# Side-chain swaps in a minibinder against a Paucidesulfovibrio receiver domain

The starting design was a 63-residue, two-helix minibinder directed at a response regulator receiver domain-containing protein from Paucidesulfovibrio.

Target sequence: MNRNEIMILIVDRNPHVREFLGREFRSRGFGICAAGSAEAMRCRLASSTRPDLVILDPDLPPYGEDALLGELCSAHPDLPLVLHGHGVGDYSCPGPGVIELVEKSGRTDALGAAVDRALWRASRRTDAL

Starting design: MSRRERERRAELRERRNELIAQMFRIMDRLDDVDDEENEELYEELYEQLLALAEEVREVEEEL

Folding the sequences together gives this model.
């Protein structure tokens, strides 16, 4: 699948981060949509144009981080996730889905590599079925 | 590409990473500042963010 056919949903409460990452990944050839709240994320995921990957900062009030991740993995088990936040290194997937963990540090090359890995891993699961 | 060119590109990439790390720190502060209660600080931080973004673009032009 070509990058211009891949839609990434950026979920982050911080509008400046959403704008920065959106610009960064559009420049890499991806389609981009964004959500600043869990409600906006749910609306986007329920739409007919589902994203192919989510970049999520799990610090998304008013929800606790574990509850939000659990909901997302339960409702959308085939949707690869890239967690991009502070202290995310100890997270684990609560199911068989694809999750990559990236510390918010400004290393956008590491974030880009994690996105590529997550998409690759998800495509292997689909092809195996 | 020569060894000197590879070393220069590596230095530019490290500079870019440092600038973006500074941008993320400013973005975190902007998220914490109530602009209705501290408009001057918010505007100062936003101007710093824009200046860092310009430096990143300048580094990218050399890569």
């Amino acid at each position: 699948m070509n990058r211009n056919e891949i839609m990434i949903l950026i979920v982050d409460r911080n509008p400046h981060v959403r704008e920065f990452l959106g610009r960064e990944f559009r420049s890499r050839g991806f389609g981009i949509c964004a959500a600043g709240s869990a409600e906006a994320m749910r609306c986007r995921l329920a739409s007919s144009t589902r994203p192919d990957l989510v970049i999520l900062d799990p610090d998304l009030p008013p929800y606790g981080e574990d509850a939000l991740l659990g909901e997302l993995c339960s409702a959308h088990p085939d949707l690869p996730l890239v967690l991009h936040g502070h202290g995310v290194g100890d997270y684990s997937c609560p199911g068989p889905g694809v999750i990559e963990l990236v510390e918010k540090s400004g290393r956008t090359d590491a974030l880009g590599a994690a996105v590529d890995r997550a998409l690759w891993r998800a495509s292997r699961r689909t092809d195996a079925l | 590409m020569s060894r000197r060119e590879r070393e220069r590109r590596a230095e530019l990439r490290e500079r870019r990473n440092e600038l973006i790390a500074q941008m993320f720190r400013i973005m975190d502060r902007l998220d914490d500042v109530d602009d209705e209660e501290n408009e001057e600080l918010y505007e100062e931080l936003y101007e710093q963010l824009l200046a860092l973004a310009e430096e990143v673009r300048e580094v990218e032009e050399e890569l």

The binder's first helix lay across target His16, Val17 and Phe20, reaching the loops around Asn14 and Gly106. Its second helix also met target His16. All structures and effects on binding described here were computed, not measured. Each trial made swaps in the best binder so far, called the reference, and was compared with it.

## Asparagine 17 to histidine, isoleucine 20 to phenylalanine, aspartate 28 to valine

Binder Asn17 touched target Arg107, Ile20 lay against target Phe20, Gly106 and Thr108, and Asp28 hydrogen-bonded to target His86. The variant came out far behind in the prediction and could not be placed reliably. Crowding at position 20 was one possible cause.

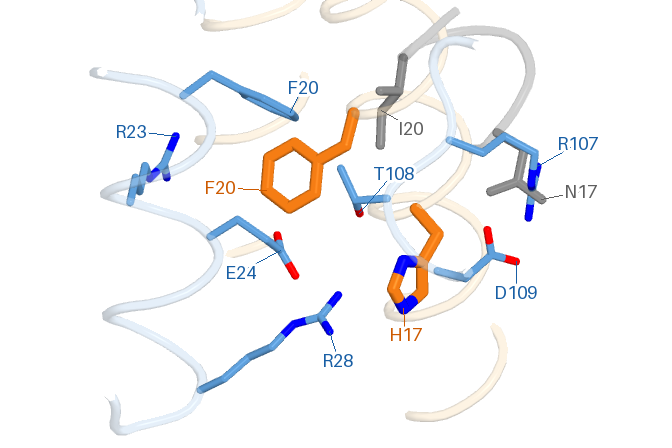
Isoleucine 20 to phenylalanine and asparagine 17 to histidine, with old side chains gray, new ones orange, and target residues, including Phe20 and Arg107, blue. Here and below, any dashes link polar atoms that lie close in one sampled model; only those that persist from model to model count as bonds in the text.

## Asparagine 17 to tyrosine, aspartate 31 to glutamine, glutamate 62 to glutamine

Binder Asn17 met target Arg107, Asp31 formed a salt bridge with target Arg13 and touched Asn14, and Glu62 had no lasting partner. The prediction put this combination far behind. Without a dependable pose, no contact could explain the loss.

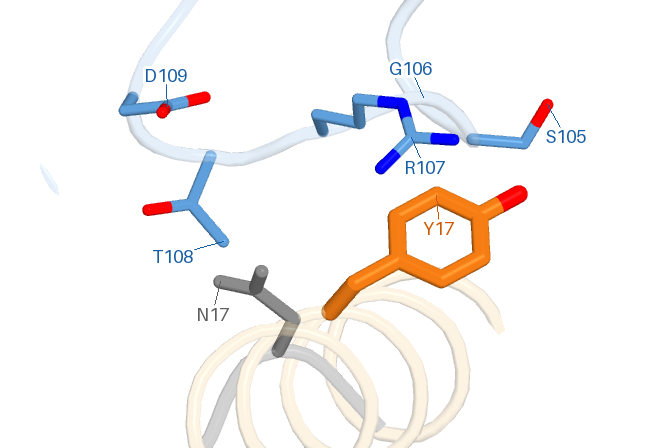
Asparagine 17 to tyrosine, near target Gly106, Arg107 and Asp109.

## Isoleucine 20 to arginine, aspartate 28 to serine, arginine 57 to histidine

Binder Ile20 rested on target Phe20, Asp28 bonded to target His86, and Arg57 sat near the similarly charged target Arg23. This design fell far behind in the prediction. The binder adopted another pose, with positions 20 and 28 disengaged and His57 against target Asn14 and Pro15. A long, charged arginine may have been unsuited to isoleucine's nonpolar seat.

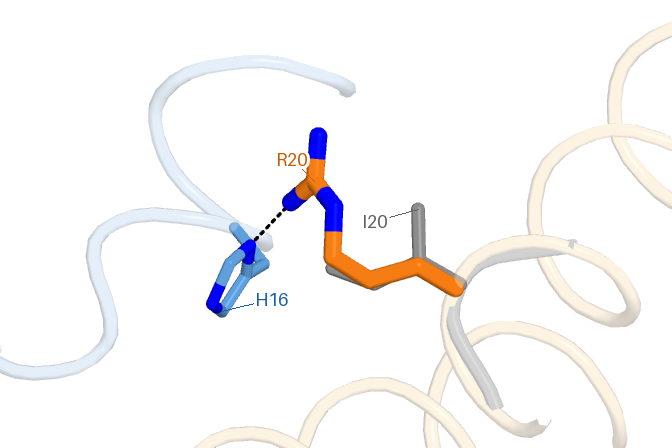
Isoleucine 20 to arginine and target His16, with the old binder laid onto the new pose.

## Asparagine 17 to isoleucine

Binder Asn17 leaned on target Arg107. Its replacement came out ahead in the prediction and was carried forward. Ile17 kept that contact and added target Gly106, suggesting that a branched hydrocarbon fitted the loop more closely than a polar amide. Glycine, lacking a side chain, leaves backbone open to such packing.

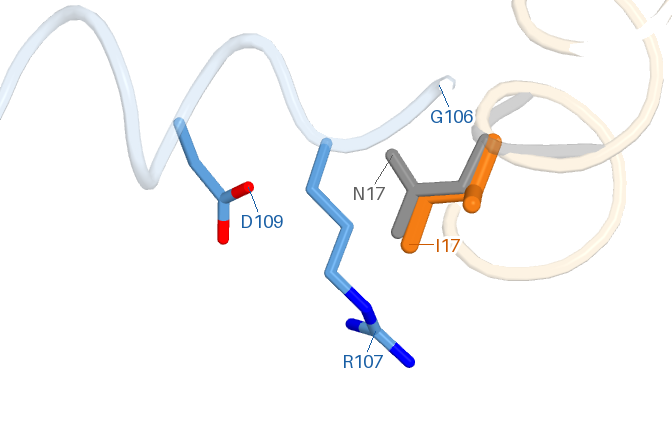
Asparagine 17 to isoleucine, beside target Gly106 and Arg107.

## Isoleucine 20 to valine, arginine 57 to aspartate, glutamate 58 to alanine

In the new reference, binder Ile20 touched target Phe20, Gly106 and Thr108, while Arg57 and Glu58 made no persistent contact. The predicted result was about level, and the swaps were not kept. Val20 lost target Thr108 and Asp57 gained a salt bridge to target Arg23, effects that may have been small or offsetting.

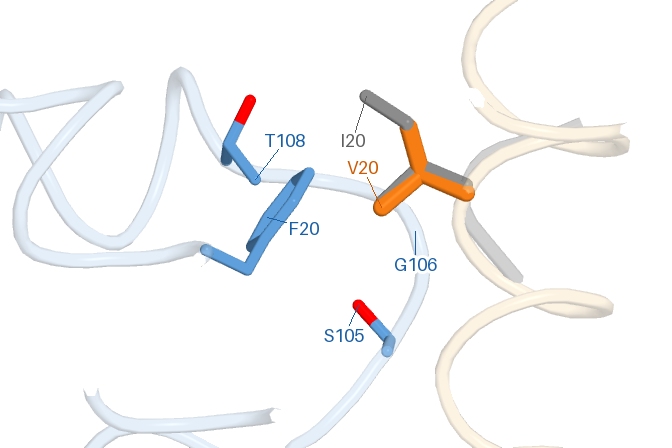
Isoleucine 20 to valine, with target Phe20, Gly106 and Thr108.

## Leucine 30 to isoleucine, tyrosine 46 to isoleucine, leucine 49 to arginine

All three original binder residues nestled against target His16. Swapping them left the design far behind in the prediction. Ile30 still met the histidine and Arg49 paired with target Glu19, but Ile46 only grazed the ring. Binder Tyr42 lost its hydrogen bond to that histidine, and Phe24 lost target Lys104. The new salt bridge apparently could not compensate for looser packing.

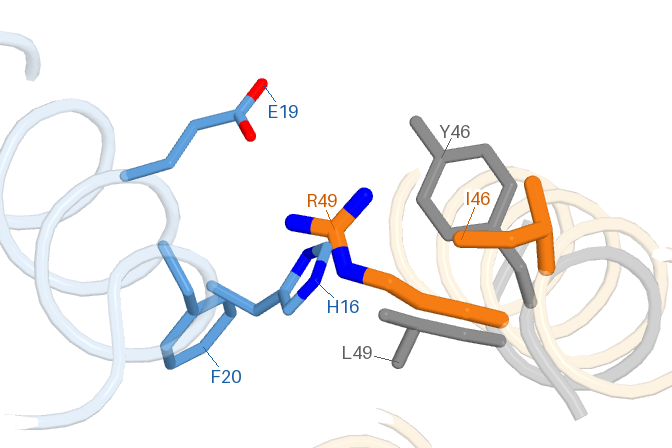
Leucine 49 to arginine and tyrosine 46 to isoleucine, near target His16 and Glu19.

## Arginine 16 to glutamine

Binder Arg16 made a salt bridge with target Glu24 and a hydrogen bond to Thr108. Glutamine finished roughly even in the prediction, so the reference stood. It held neither contact, implying that they added little, perhaps because water competed for these polar groups.

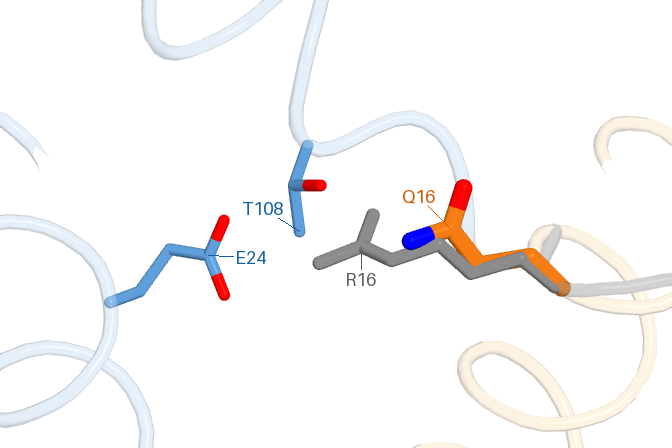
Arginine 16 to glutamine, with target Glu24 and Thr108.

## Leucine 30 to isoleucine

Binder Leu30, which pressed against target His16, was now swapped alone. The variant came out far behind in the prediction. Ile30 still touched the histidine, so the contacts did not explain the drop, although branching nearer the backbone may have spoiled the fit.

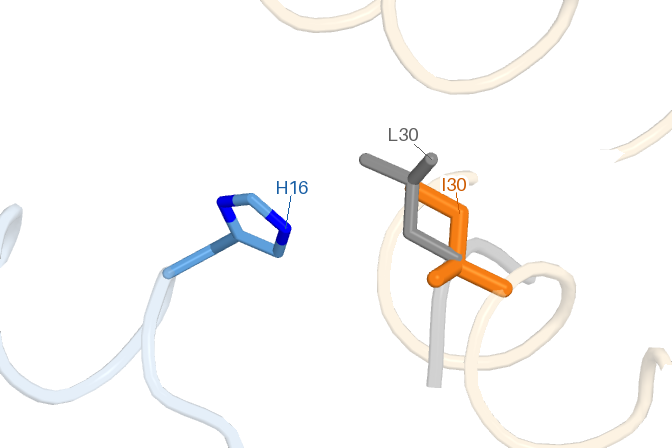
Leucine 30 to isoleucine, beside target His16.

## Isoleucine 20 to valine, aspartate 31 to glutamine, glutamate 60 to aspartate

Binder Ile20 contacted target Phe20, Gly106 and Thr108, Asp31 paired with target Arg13, and Glu60 lay near the likewise negative target Glu24. Together the swaps came out ahead in the prediction, and all three entered the reference. Gln31 gave up the salt bridge but lay against target Arg13 and Asn14, hydrogen-bonding to the latter. Val20 released target Thr108, and Asp60 stayed near target Glu24. The new hydrogen bond may have helped, but no swap was isolated.

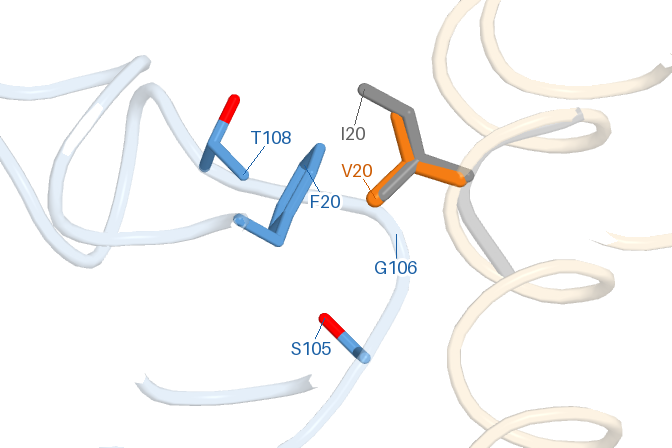
Isoleucine 20 to valine, among target Phe20, Ser105, Gly106 and Thr108.

## Isoleucine 17 to tyrosine, alanine 21 to isoleucine, methionine 27 to serine

Binder Ile17 covered target Gly106 and Arg107, and Ala21 brushed that glycine. Binder Met27 spanned target His16, Val17 and Phe20, with a backbone hydrogen bond to Asn14. In the prediction the variant trailed far behind, without a trustworthy pose. Losing methionine's broad nonpolar contact or adding bulk by the loop could have been responsible.

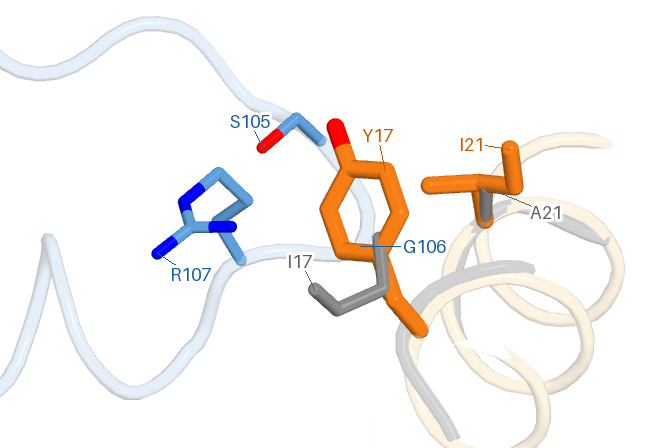
Isoleucine 17 to tyrosine and alanine 21 to isoleucine, laid onto the earlier pose near target Gly106 and Arg107.

## Alanine 21 to valine, leucine 30 to glycine, tyrosine 42 to glutamate

Binder Ala21 skimmed target Gly106, while Leu30 and Tyr42 held target His16. This set landed far behind in the prediction. Val21 and Phe24 settled against target Gly106, and Phe24 also reached target Leu21. However, positions 30 and 42 released the histidine, and other contacts vanished, including that of binder Met27 with target Phe20. Uncovering the histidine probably outweighed the gains.

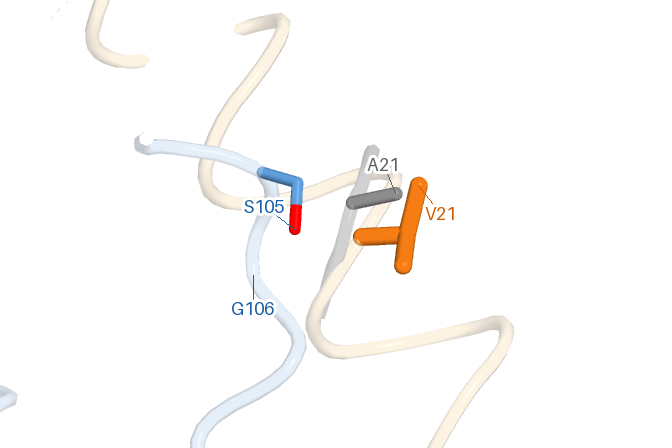
Alanine 21 to valine, by target Ser105 and Gly106.

## Leucine 49 to histidine

Binder Leu49 flanked target His16 from the second helix. The swap came out behind in the prediction. His49 found no stable partner, and binder Gln31 lost its hydrogen bond to target Asn14. A polar ring seemed a poor substitute for leucine's nonpolar surface.

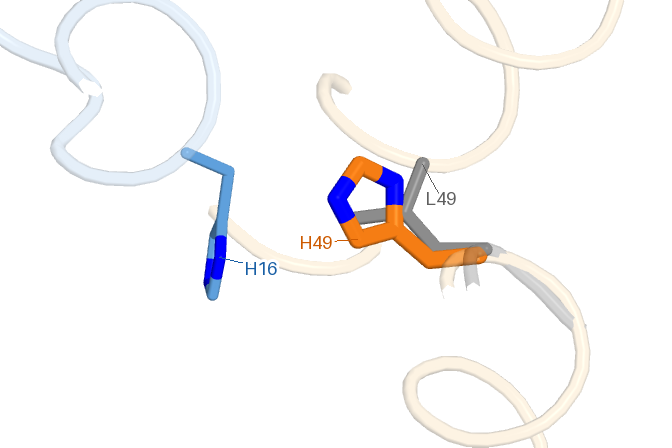
Leucine 49 to histidine, with target His16.

## Arginine 16 to methionine, methionine 23 to valine, phenylalanine 24 to arginine

Binder Arg16 engaged target Glu24 and Thr108, Met23 touched target Phe20, and Phe24 sat among target Val17, Phe20, His84, Lys104 and Ser105. The prediction placed the variant far behind and gave no reliable arrangement. Putting a charge into phenylalanine's partly nonpolar pocket was a plausible cause, though not tested alone.

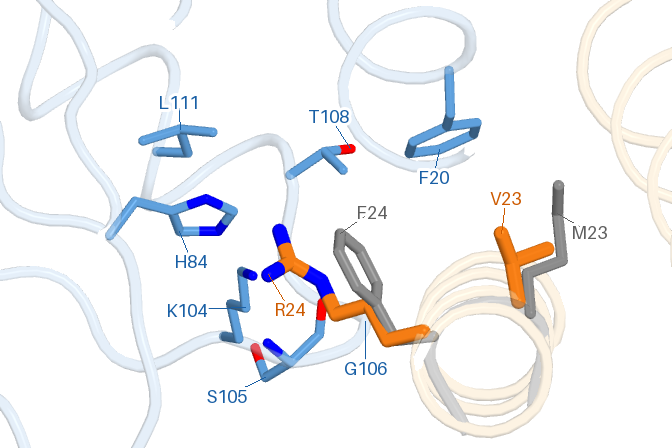
Phenylalanine 24 to arginine and methionine 23 to valine, laid onto the earlier pose near target Phe20, His84 and Lys104.

## Arginine 13 to glutamine, isoleucine 17 to tyrosine, phenylalanine 24 to tyrosine

Binder Arg13 had no regular partner, Ile17 met target Gly106 and Arg107, and Phe24 filled the pocket by target Val17. The design came out about level in the prediction and was not adopted. Tyr24 kept the pocket contacts, and Tyr17 touched target Arg107 and hydrogen-bonded to Asp109. Binder Gln13 stayed free, while Arg16 lost its bond to target Thr108. Both tyrosines thus appeared tolerable, pointing to the accompanying swaps in the earlier Tyr17 losses.

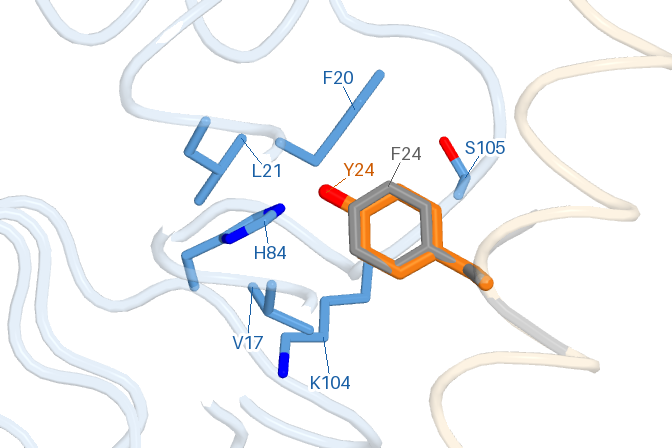
Phenylalanine 24 to tyrosine, among target Val17, Phe20 and His84.

## Valine 20 to tyrosine

Binder Val20 sat against target Phe20 and Gly106. With tyrosine there, the design dropped far behind in the prediction, and its placement became uncertain. The space was probably too tight for a ring, consistent with the earlier phenylalanine variant.

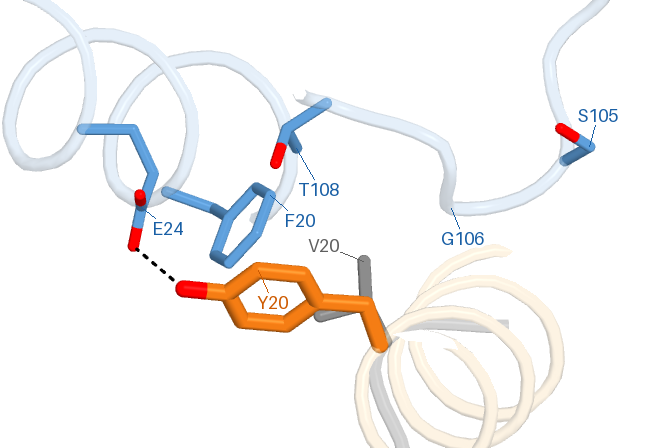
Valine 20 to tyrosine, near target Phe20 and Gly106.

## Leucine 30 to histidine

Binder Leu30 bordered target His16. This swap ended far behind in the prediction. His30 made no lasting contact, and binder Tyr42 lost its hydrogen bond to target His16, suggesting that leucine's shape helped organize the surrounding cluster.

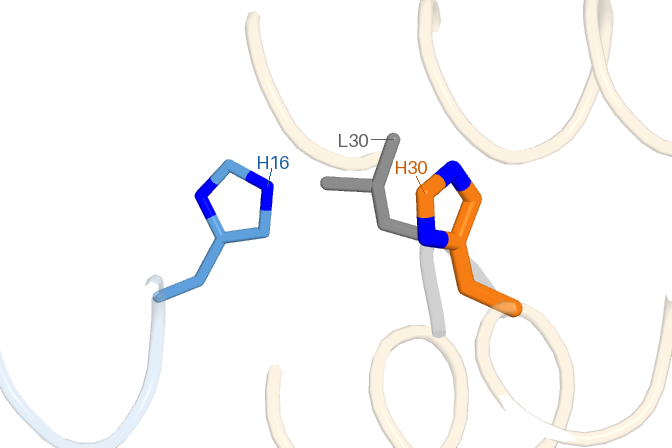
Leucine 30 to histidine, with target His16.

## Phenylalanine 24 to tryptophan, leucine 30 to lysine, tyrosine 46 to glycine

Binder Phe24 occupied the pocket by target Val17, while Leu30 and Tyr46 lined target His16. The combination came out far behind in the prediction. Trp24 retained the pocket contacts and hydrogen-bonded to the backbone of target Ser105. Lys30 still reached the histidine, but Gly46 did not. The damage more likely arose around that histidine, leaving tryptophan's own effect unresolved.

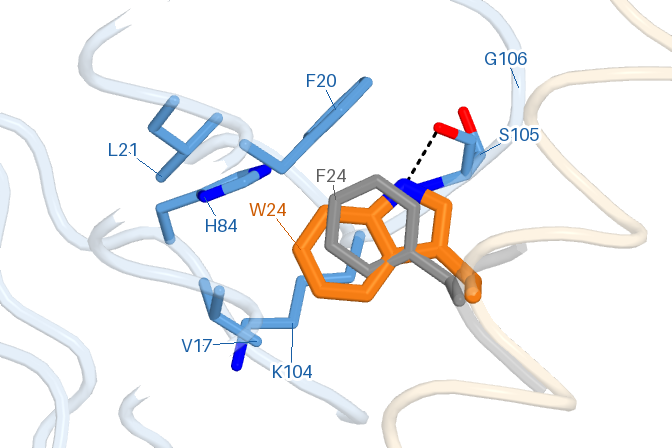
Phenylalanine 24 to tryptophan, among target Phe20, His84 and Ser105.

## The resulting design

The best design combined asparagine 17 to isoleucine, isoleucine 20 to valine, aspartate 31 to glutamine and glutamate 60 to aspartate. It came out far ahead of the start in the prediction, with a confidently modelled interface.

Final sequence: MSRRERERRAELRERRIELVAQMFRIMDRLQDVDDEENEELYEELYEQLLALAEEVREVDEEL

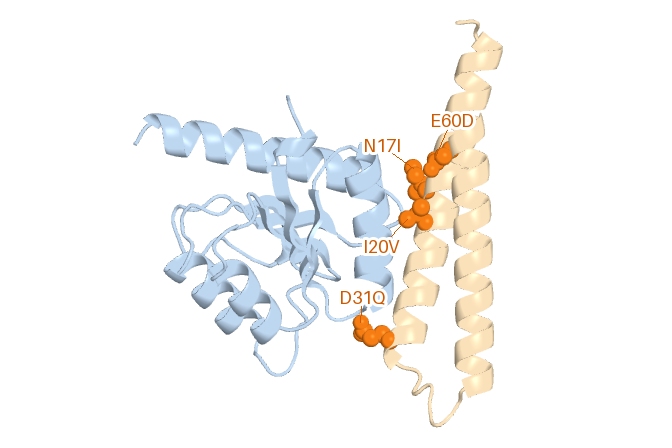
The final complex, with the target pale blue, the binder pale orange and side chains differing from the start as orange spheres.

The predictions favored a largely nonpolar first-helix face over target Val17, Phe20 and the Gly106 loop. On the binder, this meant isoleucine at 17, valine or isoleucine at 20, and an aromatic ring at 24, flanked by Met23 and Met27, neither of which was varied alone. Around target His16, they favored keeping binder Leu30, Tyr42, Tyr46 and Leu49, and even isoleucine could not replace Leu30.

Salt bridges seemed less important: binder Arg16 was dispensable, and neutral Gln31 belonged to a favored combination. The predictions argued chiefly against rings at position 20, charges in the nonpolar contact patch, and any thinning of the packing around target His16.